# Mutating a nanobody against a carboxypeptidase regulatory-like domain-containing protein from Burkholderiales

Target sequence: MDEVAAIKQLVTHYPLELEFARHAATKNEYVSDVKVIIKDHTNKTVLNATSDGPFMLVKLPQGRYAVSTERNGVSQQRAANVTPGQHERLLFLWPQ

Starting nanobody, numbered sequentially like the target: EVQLVESGGGLVQAGGSLRLSCVASGITVSDRLLAWYRQPPGNERDWVATIIAGRLAYADSVKGRFTVSRDNAKNTLYLQMNSLEPEDTATYYCWDQISRIWGQGTLVTVSS

Co-folded model of the target and the binder:
Amino acid sequence: MDEVAAIKQLVTHYPLELEFARHAATKNEYVSDVKVIIKDHTNKTVLNATSDGPFMLVKLPQGRYAVSTERNGVSQQRAANVTPGQHERLLFLWPQ
Amino acid sequence: EVQLVESGGGLVQAGGSLRLSCVASGITVSDRLLAWYRQPPGNERDWVATIIAGRLAYADSVKGRFTVSRDNAKNTLYLQMNSLEPEDTATYYCWDQISRIWGQGTLVTVSS
């Protein structure tokens, strides 16, 4: 299995990737220790975790989700649509 | 069973270089989110670097000095550490997010 095929297998098994960064002087910088809560369309919590690094791969059934994050007291929320055969990447960006 | 085995740690003078290895079994390194962490003596584990689907990310404190690479034929993840500083002294761990498995760690000591 070549590298392209291996990358494709990863993205098809994990339809949602969360990425965490902050504004910095020259470019955005990755951050960690972000609190993450994901709720499905019925408002049921399906994930509640703190990131160990600046990336989180999430496996969820097809559907719509609300992804809430918090870092240093600053909260953000984004919608995610998990679609078969696709890999959605959500970037959460903090002012500092 | 997923196993991660780190090696390559040791004593090095400031300004020196080391290459750490993380040999994996039970997974294929090319299709994982793998990361390097370090735990300085008496402190919490800190994120160092991540590789995900060929993309690389580094903590600010190591950017420009450390490089992650992998050898798919050897199923091994590497951390090349250059321009080492005493504050890089730590036990370095390889981590797989999907299995939540940590390696046993390899100690790096940087003397001034």
């Amino acid at each position: 299995m070549d590298e392209v095929a291996a990358i494709k297998q990863l993205v098809t098994h994990y339809p949602l990737e969360l990425e965490f960064a902050r504004h910095a002087a020259t470019k955005n910088e990755y951050v960690s220790d972000v609190k993450v809560i994901i709720k499905d369309h019925t408002n049921k919590t399906v994930l509640n975790a703190t990131s160990d690094g600046p990336f989180m791969l999430v496996k969820l059934p097809q559907g719509r989700y609300a992804v809430s994050t918090e870092r240093n007291g600053v909260s953000q929320q984004r919608a995610a649509n998990v679609t078969p055969g696709q890999h959605e990447r959500l970037l959460f960006l903090w002012p500092q | 069973e997923v196993q991660l085995v780190e090696s390559g740690g040791g004593l090095v003078q400031a300004g020196g270089s080391l290459r750490l290895s993380c040999v994996a079994s039970g997974i294929t390194v090319s299709d994982r989110l793998l990361a390097w962490y370090r735990q300085p003596p008496g402190n919490e584990r800190d994120w160092v670097a991540t590789i995900i689907a060929g993309r690389l990310a580094y903590a600010d404190s190591v950017k420009g000095r450390f490089t992650v690479s992998r050898d798919n034929a050897k199923n091994t993840l590497y951390l090349q550490m250059n321009s080492l500083e005493p504050e890089d002294t730590a036990t370095y761990y390889c981590w797989d997010q999907i299995s939540r498995i940590w390696g046993q760690g390899t100690l790096v000591t940087v003397s001034s």

Every structure here, and every gain, loss or lack of change in binding, is computed rather than measured.

## Trial 1: I to R at position 52, A to V at 53, A to F at 57

Relative to the starting design, these mutations are predicted to strongly disfavor complex formation. All three lie in the binder's CDR2. Originally, I52 packs against target E17, F55 and L57, A53 against target I7, and A57 against target Y30 and F55. The variant has no reliable pose. Every replacement is larger, so crowding is plausible, but no single mutation can be blamed.

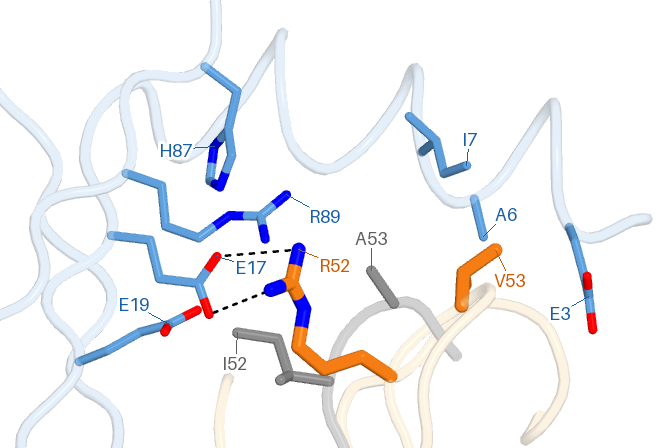
I to R at 52 and A to V at 53 near target I7, E17 and E19, with old side chains gray, new ones orange and target residues blue. The close-ups each come from a single predicted structure, whose polar contacts are dashed; the description keeps to bonds found in a majority of the models.

## Trial 2: T to S at position 50, I to V at 52, R to L at 55

Predicted affinity worsens sharply, and the binder cannot be placed with confidence. Binder T50 and I52 both rest on target F55, and each loses a carbon. Binder R55 forms salt bridges with target E17 and E19, which leucine cannot replace. Leaving those acids without their partner may be the main cost.

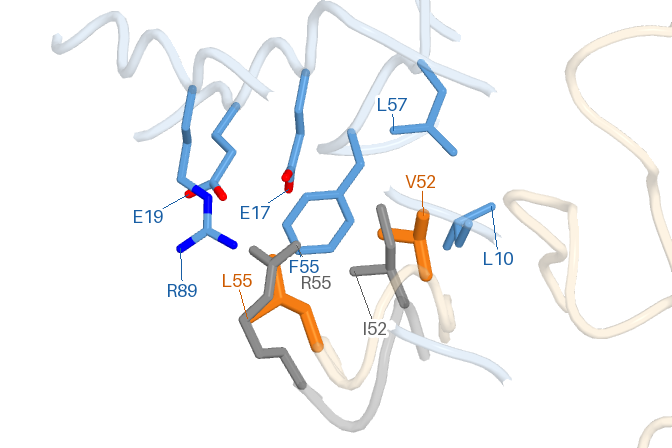
R to L at 55 and I to V at 52, with target E17, E19, F55 and L57.

## Trial 3: S to E at position 30, R to H at 32, I to G at 98

This variant is predicted to bind about as strongly as the starting design, which is retained. In CDR1, E30 packs against target A6, which serine only grazed, and H32 brushes target L10, where arginine had no steady contact. In CDR3, G98 gives up most of isoleucine's contact with target Y14. These changes may be individually small, or they may cancel.

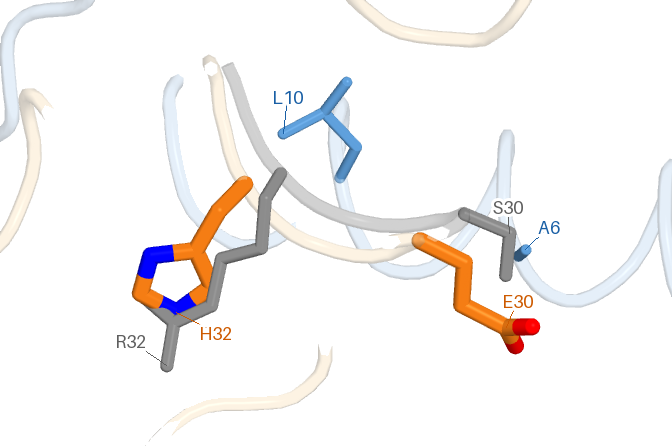
S to E at 30 and R to H at 32, with target A6 and L10.

## Trial 4: D to S at position 31, I to V at 52, R to I at 55

The variant is a much weaker predicted binder than the starting design and has no dependable pose. Binder D31 had no steady contact to lose, so suspicion falls on CDR2. As in trial 2, valine shortens the side chain facing target F55 and L57, while a hydrocarbon replaces the charge paired with target E17 and E19.

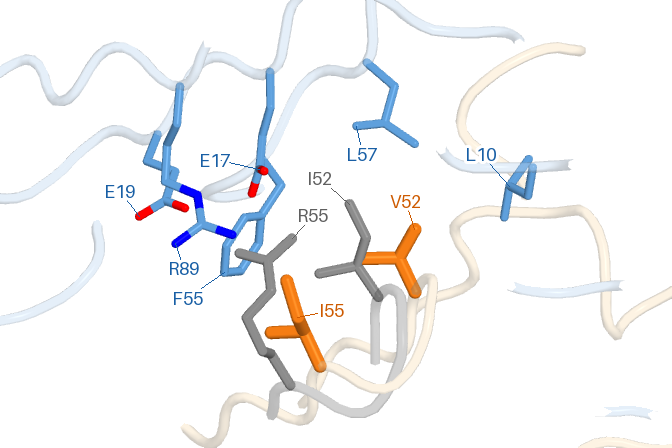
R to I at 55 and I to V at 52, with target E17, E19, F55 and L57.

## Trial 5: I to L at position 52, A to F at 53, R to S at 55

With these mutations, the binder's modelled hold loosens greatly, and no convincing pose emerges. Leucine keeps the size of binder I52 but changes its shape, and phenylalanine puts a large ring where alanine met target I7. Serine is polar, yet too short and uncharged to reproduce the salt bridges of binder R55, whose loss is a recurring suspect.

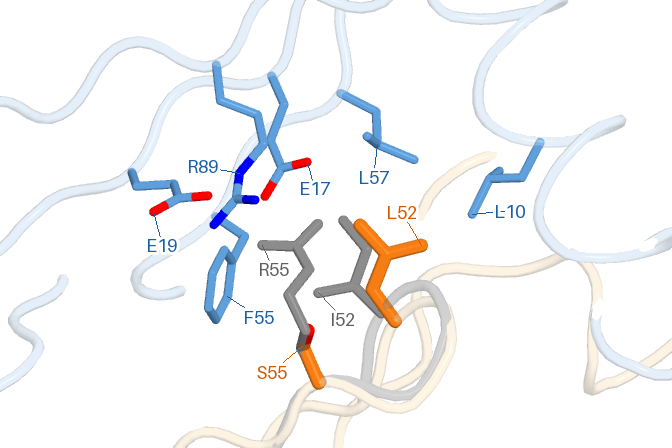
I to L at 52 and R to S at 55, laid onto the earlier design's pose, with target E17, E19, F55 and L57.

## Trial 6: S to W at position 30, T to S at 50, A to P at 53

Relative to the starting design, these mutations are predicted to favor complex formation. Binder W30 spreads over target A5, A6 and Q9, where serine only grazed A6. Binder P53 adds target A6 to alanine's contact with I7, while S50 still meets target F55. Elsewhere, binder I52 gains target L10, and framework W47 trades target Y30 for S32.

Broader coverage of the target's helix probably helps, and proline may also stiffen CDR2. All three mutations are carried forward in the best design so far.

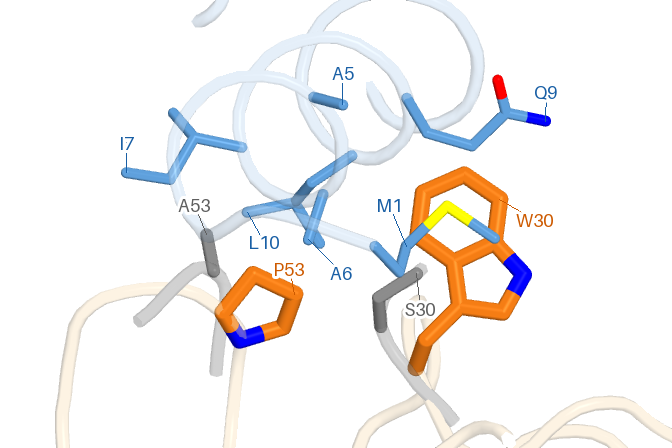
S to W at 30 and A to P at 53, with target A5, A6, I7 and Q9.

## Trial 7: D to L at position 31, A to Y at 57, Q to N at 97

Computed affinity falls far below that of the best design so far, with no trustworthy pose. Binder D31 had been touching target Q9. Binder Q97 had hydrogen-bonded to the backbone of target L57, which the shorter asparagine may not reach. At binder position 57, a ring again replaces alanine, suggesting limited room against target Y30 and F55.

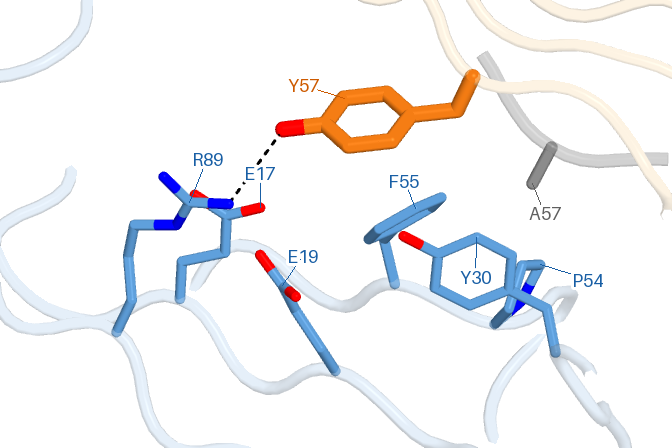
A to Y at 57, with target Y30, P54 and F55.

## Trial 8: D to T at position 31, L to I at 33, I to Y at 52

This variant is predicted to bind less strongly than the best design so far. Binder T31 exchanges packing on target Q9 for glancing contacts with M1, A6 and L10. Binder I33 keeps target L57 but loses F55. Binder Y52 keeps target L10 and F55 and hydrogen-bonds to E17, but loses L57.

New polar contacts also appear, including a salt bridge from binder R70 to target E3. They apparently do not make up for thinner packing on the target's hydrophobic strand.

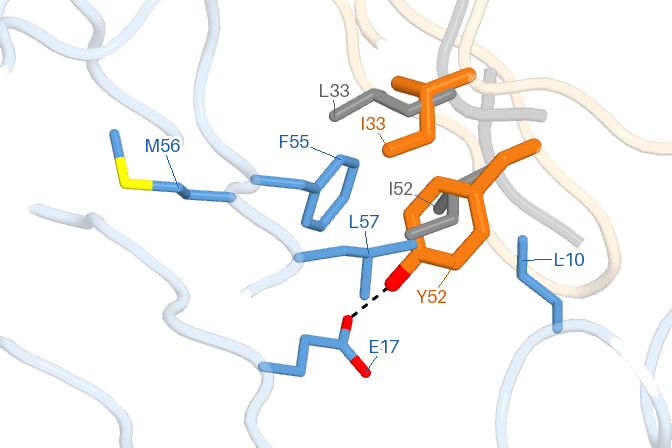
I to Y at 52 and L to I at 33, with target L10, E17, F55 and L57.

## Trial 9: I to R at position 52, I to L at 98, S to N at 99

The variant is a stronger predicted binder than the best design so far, and all three mutations are kept. Binder R52 retains target L10, gives up F55 and L57, and forms a salt bridge with E17, despite the nearby positive charge of target R89. Binder L98 meets target Y14 as isoleucine did, and position 99 still makes no steady contact. Elsewhere, binder W47 regains target Y30, while binder D60 loses a salt bridge to target R22.

The bridge to E17 is the likeliest source of the gain, though it is not isolated. R52 also appeared in trial 1, so that result probably reflects its neighboring residues.

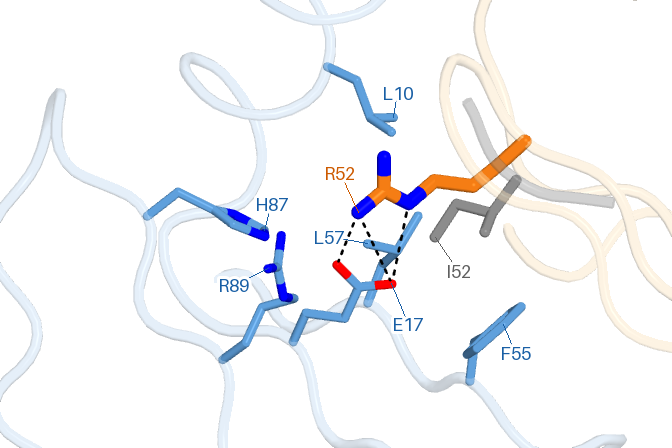
I to R at 52, with target L10, E17, F55, L57 and R89.

## Trial 10: W to S at position 30, L to M at 56, A to M at 57

With these mutations, the modelled hold loosens relative to the best design so far. Binder W30 covered target M1, A6 and Q9, whereas serine just skims A6. Binder M56 loses leucine's faint contacts with target Y30 and F55, and M57 keeps F55 but loses Y30. Framework W47 shifts from target S32 and G53 toward F55, which binder S50 no longer packs against. Both reduced helix coverage and a displaced CDR2 could contribute.

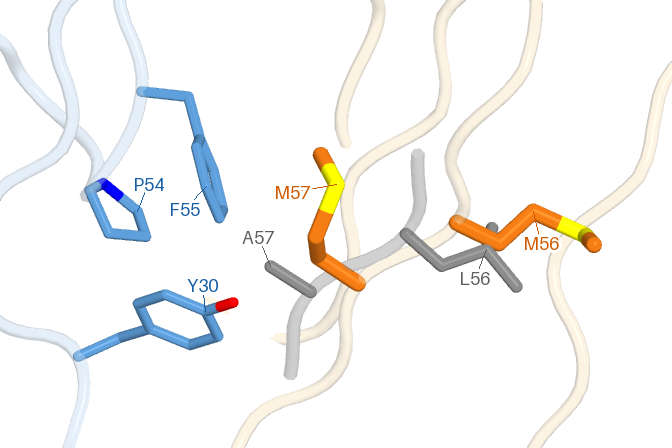
A to M at 57 and L to M at 56, with target Y30, P54 and F55.

## Trial 11: L to N at position 33, G to D at 54, L to F at 56

Relative to the best design so far, these mutations are predicted to strongly disfavor complex formation, and no pose is credible. Asparagine puts a polar amide where binder L33 covered target F55 and L57. The backbone of binder G54 hydrogen-bonded to target E3, so aspartate risks bringing two acids together. Binder F56 adds bulk where leucine only brushed the target. Any of these could matter.

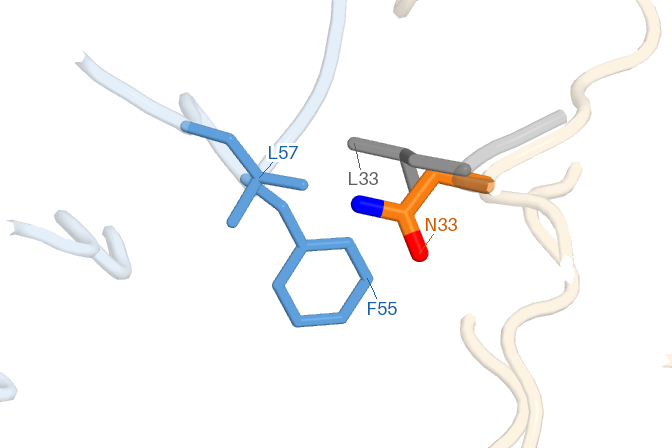
L to N at 33, with target F55 and L57.

## Trial 12: D to F at position 31, L to G at 33, L to Y at 98

Predicted affinity drops steeply from the best design so far. Binder F31 packs on target M1 and Q9, improving on aspartate's light contacts. However, G33 loses both target F55 and L57, Y98 only grazes target Y14, and binder S50 comes away from F55. Extra helix contact seems a poor exchange for uncovering the hydrophobic strand.

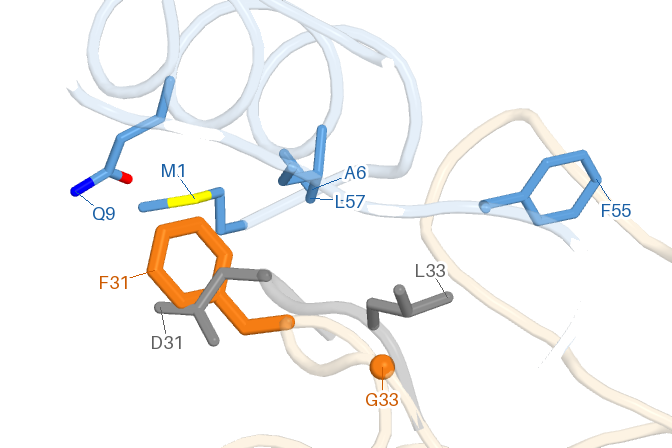
D to F at 31 and L to G at 33, with target M1, Q9, F55 and L57.

## Trial 13: R to T at position 52, P to I at 53, R to Y at 55

This variant is predicted to bind far less strongly than the best design so far, and its placement is unresolved. It removes both binder arginines that pair with target E17, one of which also pairs with E19. Threonine and tyrosine can hydrogen-bond but offer no countercharge. Isoleucine also replaces the compact proline fitted against target A6, I7 and L10.

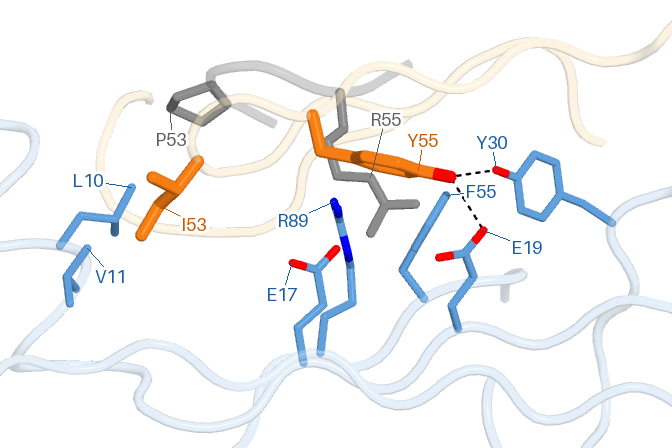
R to Y at 55 and P to I at 53, with target L10, E17, E19 and F55.

## Trial 14: R to K at position 32, P to A at 53, L to F at 56

The variant is a far weaker predicted binder than the best design so far, with no reliable pose. Binder R32 only brushed target L10, and binder L56 only brushed target Y30 and F55. Removing proline may cost helix packing, but the starting design accommodated alanine there. The contacts do not explain so large a loss.

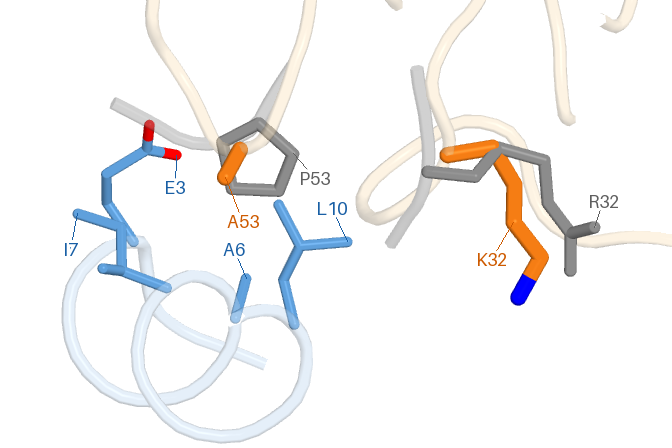
P to A at 53 and R to K at 32, laid onto the earlier design's pose, with target A6, I7 and L10.

## Trial 15: R to S at position 32, R to I at 52, G to T at 54

With these mutations, the modelled hold becomes much looser than in the best design so far. Binder S32 has no steady contact. Binder I52 loses the salt bridge and only skims target E17 and L57. Binder T54 packs on target I7 in place of glycine's backbone hydrogen bond to E3, while binder P53 loses I7. Since the starting design also had I52, a loop distorted by threonine may be part of the explanation.

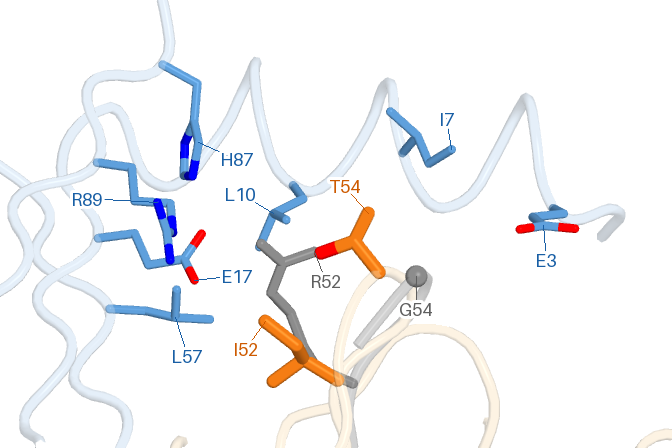
R to I at 52 and G to T at 54, with target E3, I7, E17 and L57.

## Trial 16: P to L at position 53, R to A at 55, L to M at 56

Relative to the best design so far, these mutations are predicted to strongly disfavor complex formation, leaving the pose uncertain. Alanine removes binder R55's salt bridges to target E17 and E19 and its packing on F55. Binder R52 remains but does not rescue the variant. Leucine at 53 may also crowd the target's helix, while position 56 had little contact to lose.

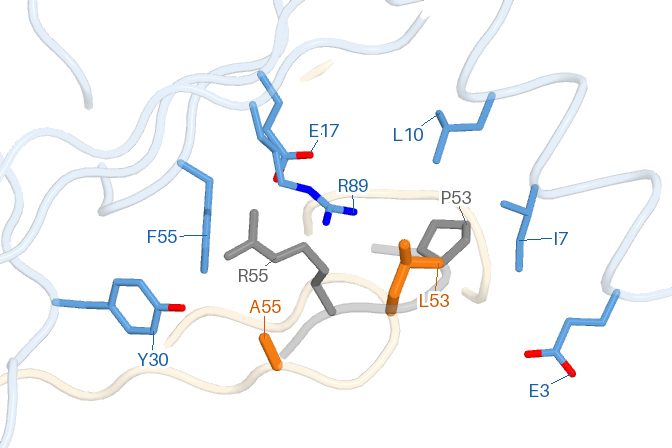
R to A at 55 and P to L at 53, with target I7, L10, E17 and F55.

## Trial 17: W to Y at position 30, S to T at 50, W to F at 95

Predicted affinity improves on the best design so far, and all three mutations are kept. Binder Y30 retains target M1 but gives up A6 and Q9. Binder T50, the original residue, meets target F55 as serine did, and F95 meets target D52 as tryptophan did. Binder L33 loses target F55. Smaller rings might fit more comfortably, but the contacts do not explain the gain.

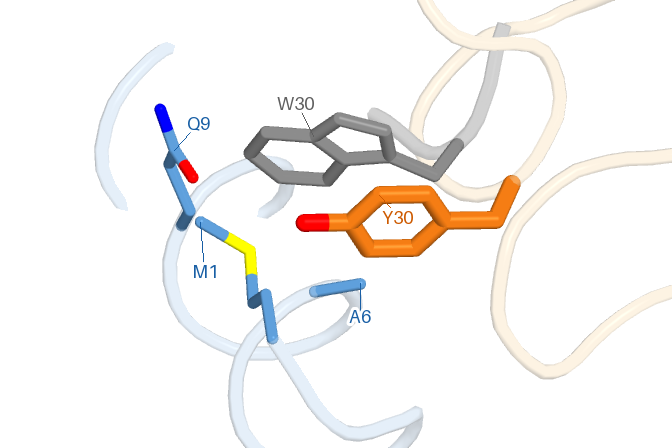
W to Y at 30, with target M1, A6 and Q9.

## The final design

Trial 17 gives the best design overall: EVQLVESGGGLVQAGGSLRLSCVASGITVYDRLLAWYRQPPGNERDWVATIRPGRLAYADSVKGRFTVSRDNAKNTLYLQMNSLEPEDTATYYCFDQLNRIWGQGTLVTVSS

It is predicted to bind far better than the start, with a confidently modelled interface. It carries S to Y at position 30, I to R at 52, A to P at 53, W to F at 95, I to L at 98 and S to N at 99.

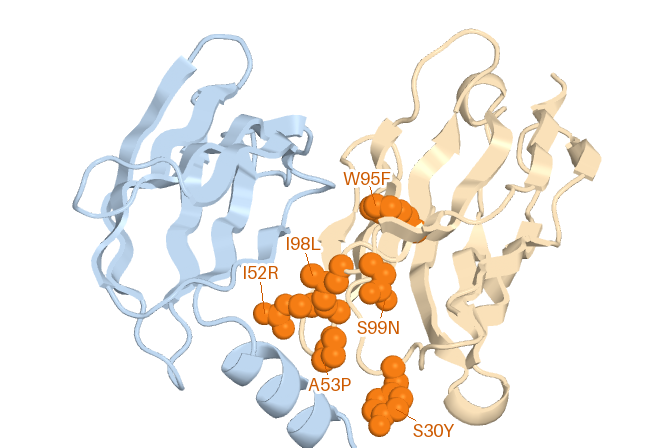
The whole final complex, with the target pale blue, the binder pale orange and side chains that differ from the start as orange spheres.

## What the predictions favor against this target

Because the mutations came in groups, each preference is an inference. The predictions favor arginine at binder positions 52 and 55, facing target E17 and E19. Every variant lacking R55 fares far worse, even though keeping it means a like charge near target R89.

Against the target's helix, they favor binder P53 on A6, I7 and L10, G54 with its backbone bonded to E3, and an aromatic residue at 30 reaching M1. Around target F55 and L57, they favor binder L33, a small T or S at 50, and A57.

The rest of the modelled interface rests on the framework and CDR3. Binder W47 covers target Y30, S32, G53 and P54. Binder Y37, F95 and R100 gather around target D52, Q97 hydrogen-bonds to the strand backbone, and L98 packs on target Y14 and L57.

The predictions argue against neutral residues at binder position 55, bulk at 57, side chains at 54, and polar residues or glycine at 33. Replacing L56 also accompanies losses, although it makes little contact.